Side-chain swaps in a minibinder against a DUF3310 protein

The target is a DUF3310 domain-containing protein, with this sequence: MSVLDVQHGGDHYKGEALQPWEIINANKLDFYEGNALKYLLRHKSKNGAEDIDKAIHYLEAIKEFRYGK

The starting minibinder: SRKKKEKEKAKELEDDMKKVKKQADNAKTKKEAEDAIKDQTKLMNKLGLDYLANGGTEILNNSDKLSPEDVLAAARVFAAELISDSEDMLALD

Co-folded model of the target and the binder:
Amino acid sequence: MSVLDVQHGGDHYKGEALQPWEIINANKLDFYEGNALKYLLRHKSKNGAEDIDKAIHYLEAIKEFRYGK
Amino acid sequence: SRKKKEKEKAKELEDDMKKVKKQADNAKTKKEAEDAIKDQTKLMNKLGLDYLANGGTEILNNSDKLSPEDVLAAARVFAAELISDSEDMLALD
């Protein structure tokens, strides 16, 4: 396996990537923070702009519940 | 064999997702929604989805202060997010 294979997004790269739930768990993010990050990490490979809308929804929920906005 | 065992685990997770969705969709009362969230939380813990499981536990611990509408909505939202993560786990295999 070469650096170029990893740099060009080969299957080895995918098999070694941290999954969203691993990052969320390690940083002890809550339900809203975790889902916002999940959708931010996945929009290119899944639902595009719809996932961005979901991430924004969860970020707006954080503003409301934690900061009263 | 190992491949057969892995296929059986994947099918079990697929069946669990169908049950989760059906139970959340069919819940009509606060009690049914609480039961759905309890079952979802067990699966979330089994799958290591701490952020989802902690959310479910928080709803259940505070259910007496929530309206039936809020608990019903939570059951559907948690089911959707559990299914979303479960689908990503299945895609890795």

All structures and binding outcomes here are computed predictions, untested by experiment.

Each trial alters the template, the best binder so far, initially the starting design. In binder helix 3, D50 touches and backbone-bonds to target N25, while L52 rests against target F31. Should we expect D50→L + L52→M to improve binding? No, expect a steep decline. The variant has no reliable placement. Aspartate often stabilizes the start of a helix, so its loss may matter, but either swap could be responsible.

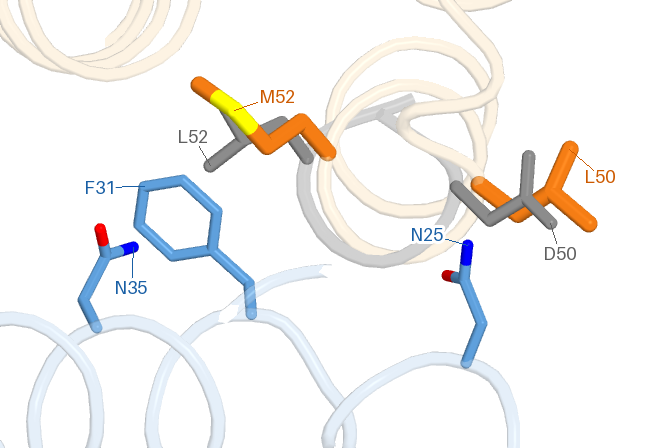
D50→L + L52→M near target N25, F31 and N35, with old side chains gray, new ones orange and target residues blue. Only one of the repeated predictions is pictured each time, with dashes for its possible hydrogen bonds; the text counts only contacts that most of the models share.

Binder D85, in helix 4, forms a salt bridge with target K38. Where does D85→Y + D50→A, which also alters that N25 contact, stand against the template? Far behind in predicted binding. Its position on the target is uncertain. Both swaps remove negative charge, and tyrosine cannot replace the salt bridge.

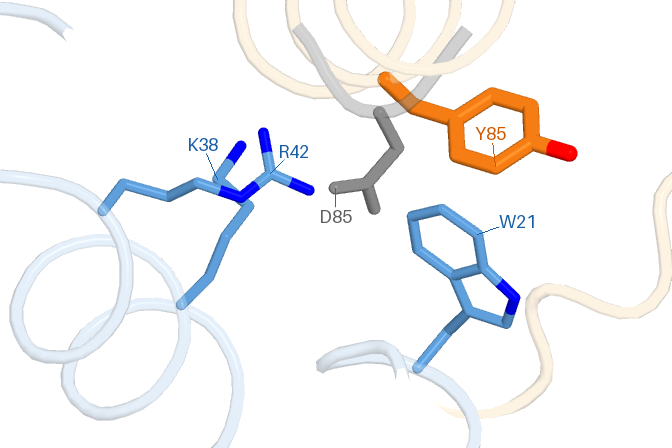
D85→Y near target W21, K38 and R42.

Binder Y51 lies against target I24, F31, G34 and N35 and hydrogen-bonds to K38; binder G56, also in helix 3, makes no lasting contact. Does the binder attach better after Y51→H + G56→A? No, it is predicted to attach far less well. H51 keeps much of the patch and hydrogen-bonds to N35 instead of K38, while A56 stays clear. The smaller, more polar ring may fill the site poorly, though alanine could contribute.

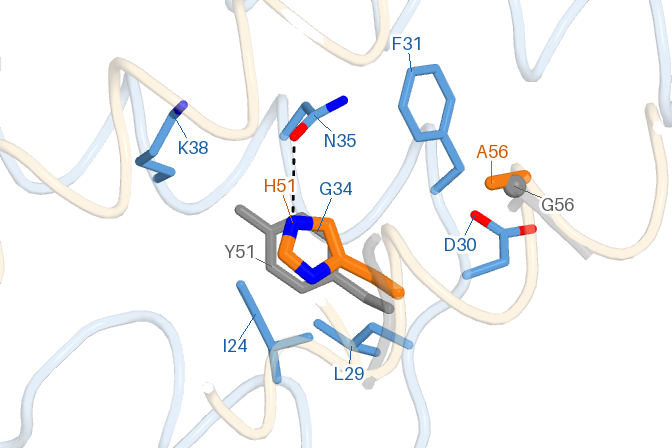
Y51→H + G56→A with target I24, F31, G34, N35 and K38.

Binder loop residue G48 hydrogen-bonds through its backbone to target N25, and V77 in helix 4 touches target F31. Does G48→S + V77→Y reduce binding? Yes, sharply, by prediction. No dependable complex emerges. Serine may restrict a turn that needs glycine, or tyrosine may crowd F31.

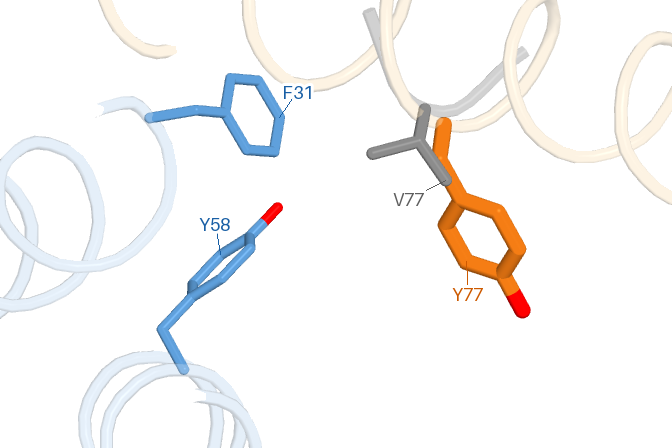
V77→Y overlaid on the template's pose, near target F31 and Y58.

Binder E81, in helix 4, touches target N35, hydrogen-bonds to Y39 and Y58, and, like binder D85, pairs with K38. What outcome is expected for E81→D + D85→F? Binding is likely to be severely impaired. The model cannot place this variant with confidence. Aspartate may be too short for glutamate's network, and phenylalanine removes a charge beside K38.

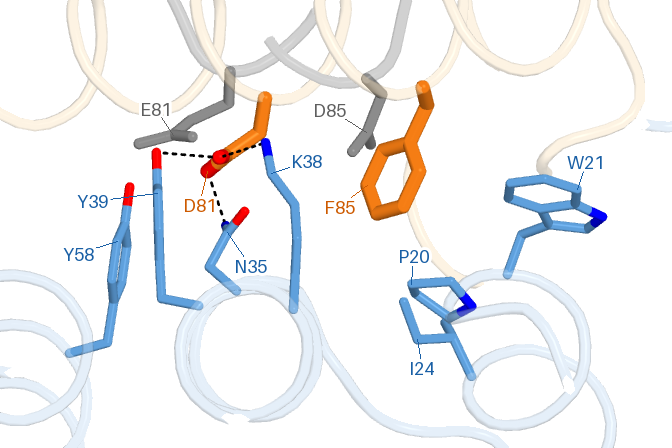
E81→D + D85→F with target W21, N35, K38, Y39 and Y58.

Binder E6 and L13, in helix 1, have no stable target contacts. Does E6→I + L13→N improve, impair or maintain binding? It likely improves it, and this variant becomes the template. I6 meets target W21, which binder L92 leaves, while N13 makes no lasting contact. Binder R2 now touches target Y13 and forms salt bridges with E16 and E22. A hydrophobic side chain against tryptophan may help recruit helix 1, although neither swap is tested alone.

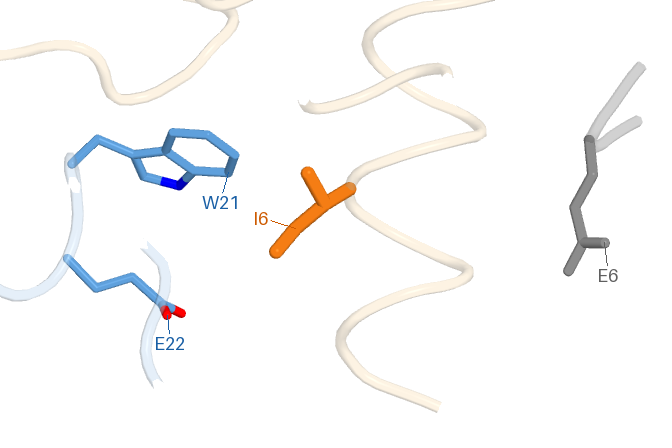
E6→I near target W21 and E22, with the old binder overlaid on the new pose.

With binder R2 holding those two target glutamates and G48 bonding to target N25, should we expect R2→I + G48→S to help? No, expect a large decline. The binder's location becomes unclear. Isoleucine cannot form salt bridges, but G48→S also appeared in an earlier setback and may suffice.

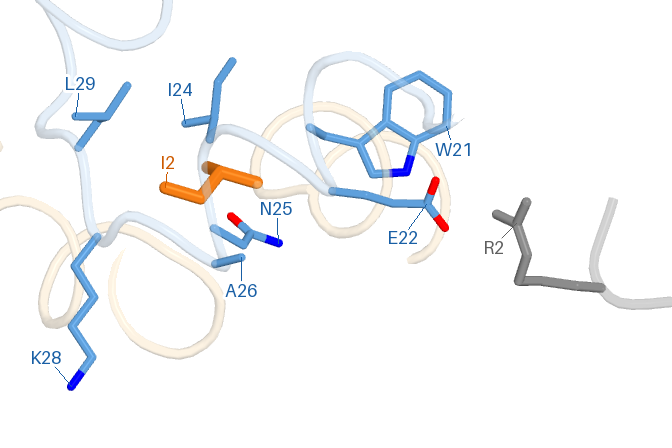
R2→I overlaid on the template's pose, near target W21, E22 and N25.

Binder D88, in helix 4, forms salt bridges with target R42 and K46. Where does D88→E + G48→N, again changing the loop beside target N25, stand? Far behind the template, as modelled. No trustworthy pose results. Charge is conserved, which points toward glutamate's extra length or the loss of glycine's flexibility.

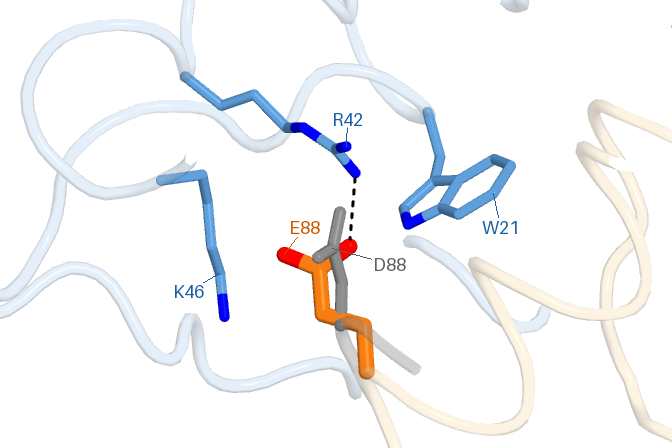
D88→E with target W21, R42 and K46.

Does the binder attach better after G48→A + V77→I, at the starting design's contacts with target N25 and F31? No, it is expected to attach much less well. Its placement is unresolved, although each swap adds just one carbon. Every replacement of G48 so far accompanies a steep drop, suggesting that the loop needs backbone angles that favor glycine.

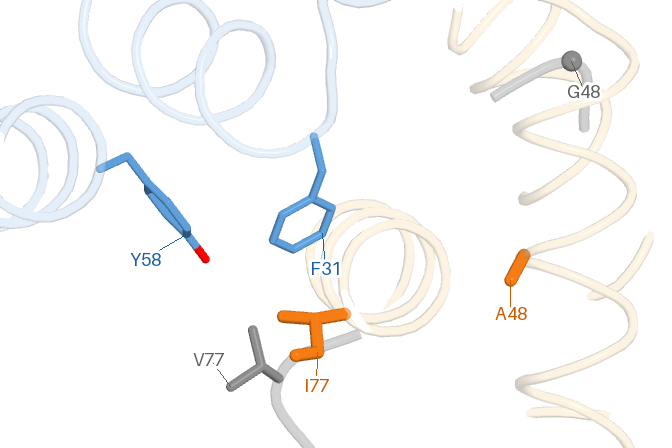
V77→I + G48→A overlaid on the template's pose, with target F31 and Y58.

Binder K3, in helix 1, touches target E16, and F78, in helix 4, touches target F31. Does K3→R + F78→M reduce binding? No, predicted binding holds, and the template stays. R3 adds a backbone hydrogen bond to E16, and M78 still meets F31, though binder E81 no longer does. Keeping a positive charge at one site and hydrophobic bulk at the other seems adequate.

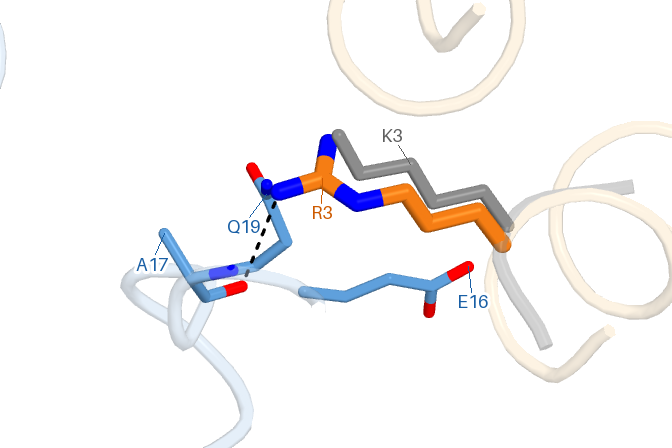
K3→R near target E16, A17 and Q19.

Binder L52 and E81 both touch target F31 in the template, and E81 also bonds to K38, Y39 and Y58. What should we expect from L52→Y + E81→D? Binding is likely to be badly impaired. The complex is too uncertain to read contacts from. Shortening E81 is again suspect, but tyrosine might also overfill the space beside F31.

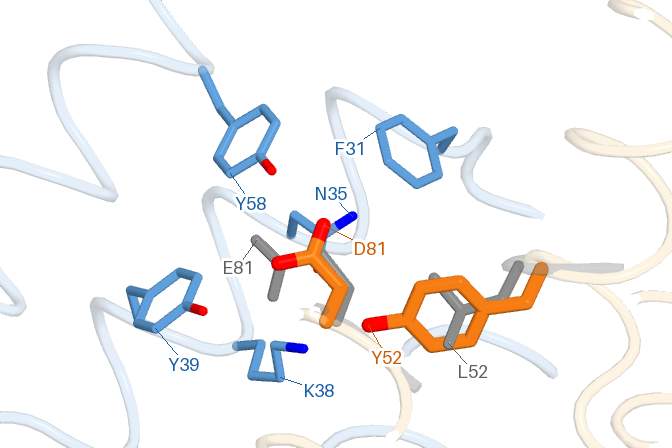
L52→Y + E81→D overlaid on the template's pose, with target F31, K38, Y39 and Y58.

Binder Y51 covers target I24, G34 and N35 and shares K38 with binder E81. Does Y51→Q + E81→Y improve, impair or maintain binding? It likely impairs it greatly. The prediction settles on no credible arrangement. Losing both an aromatic surface and an acidic anchor plausibly undermines two neighboring contact sites.

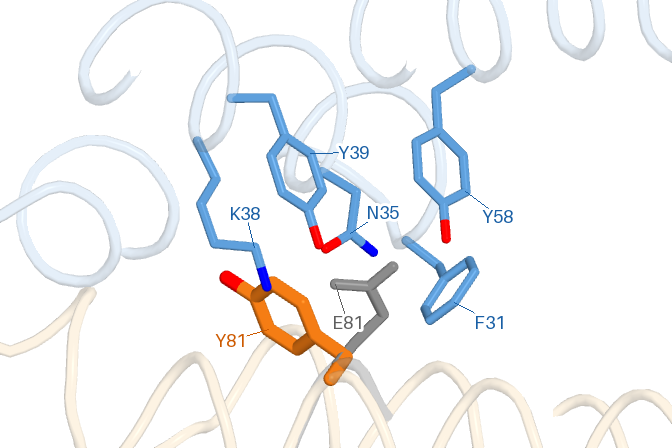
E81→Y overlaid on the template's pose, among target N35, K38, Y39 and Y58.

Should we expect improvement from R2→K + Y51→W, where binder R2 engages target Y13, E16 and E22, and Y51 bonds to K38? No, expect a major decline. K2 keeps only the E22 salt bridge. W51 spreads onto target W21, D30 and F31 and hydrogen-bonds to N35 instead. Meanwhile binder L49 loses W21, and V77 and E81 lose F31, so the larger ring may displace useful neighbors.

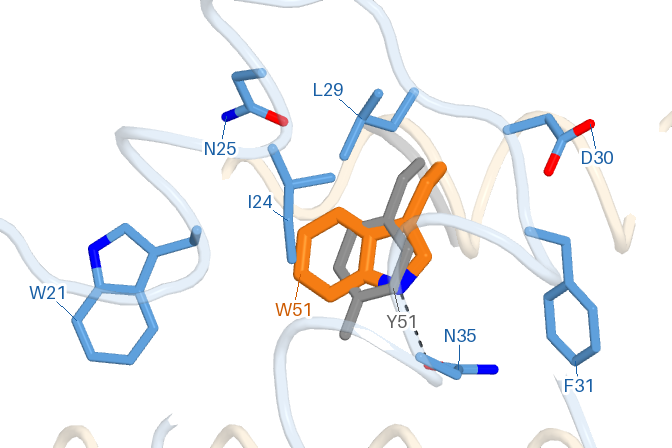
Y51→W among target W21, I24, D30, F31 and N35.

Binder S84, in helix 4, hydrogen-bonds to target R42, while L52 contacts target F31. Where does L52→V + S84→D stand? Behind the template in predicted binding. D84 forms salt bridges with target K38, R42 and K46, and V52 still touches F31, but binder Y51 and E81 each lose a hydrogen bond to K38. Those losses, or valine's shorter reach and weaker helix preference, may outweigh the new charge pairs.

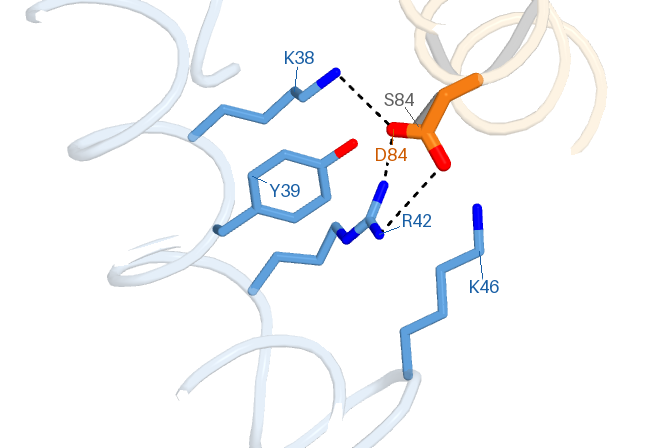
S84→D with target K38, R42 and K46.

Does the binder attach better after R2→S + G48→S, changing the partners of target Y13, E16 and E22, and of N25? No, it is predicted to attach far less well. No convincing pose appears. Serine lacks arginine's reach and charge, though the recurring glycine loss could explain the result alone.

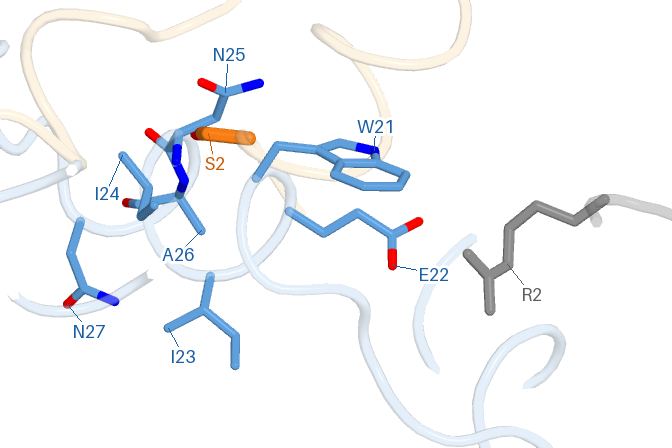
R2→S overlaid on the template's pose, near target W21, E22 and N25.

Does R2→Y + S84→D, replacing binder R2's salt bridges to target E16 and E22 and S84's hydrogen bond to R42, reduce binding? No, it is predicted to increase it, and both swaps are kept. Y2 lies against target Q19 and E22, and D84 pairs with K38 and R42. Binder K3 shifts to Q19, and D85 gains a hydrogen bond to W21. Y51 again loses its K38 bond, so that bond and R2's salt bridges appear dispensable. Since D84 occurs in both a decline and a gain, the accompanying swap evidently matters.

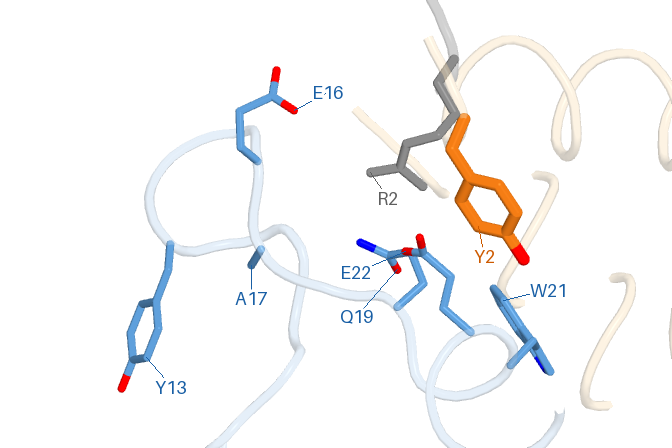
R2→Y with target Y13, E16, Q19 and E22.

The best design overall carries R2→Y + E6→I + L13→N + S84→D and is predicted to bind better than the start: SYKKKIKEKAKENEDDMKKVKKQADNAKTKKEAEDAIKDQTKLMNKLGLDYLANGGTEILNNSDKLSPEDVLAAARVFAAELIDDSEDMLALD

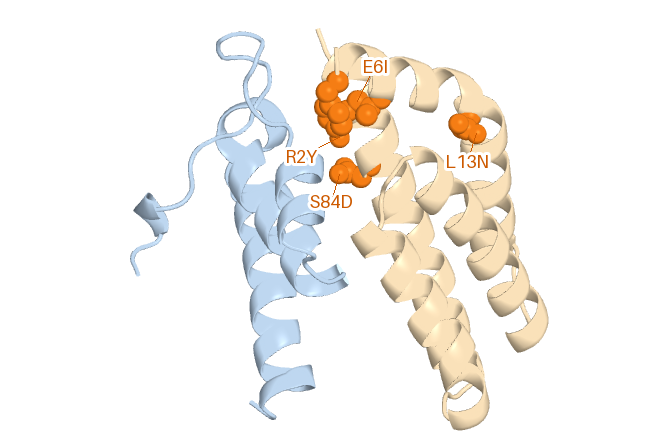
The final complex, with the target pale blue, the binder pale orange and changed side chains as orange spheres.

The predictions favor an acidic face on binder helix 4: E81 reaching target K38, Y39 and Y58, with D84, D85 and D88 meeting the positive patch of K38, R42 and K46. They also favor well-fitted hydrophobic contacts: binder L49 and M89 on target W21, tyrosine at 51 across I24, F31, G34 and N35, and leucine at 52 and phenylalanine or methionine at 78 on F31. In helix 1, Y2 and K3 cover target Q19. I6 is retained, although its W21 contact does not persist.

Because swaps come in pairs, individual blame remains uncertain. Still, the predictions favor keeping binder G48 and D50 near target N25, and argue against shortening E81, resizing the side chains at 51 or 52, or replacing the acids at 81 and 85 with aromatic rings.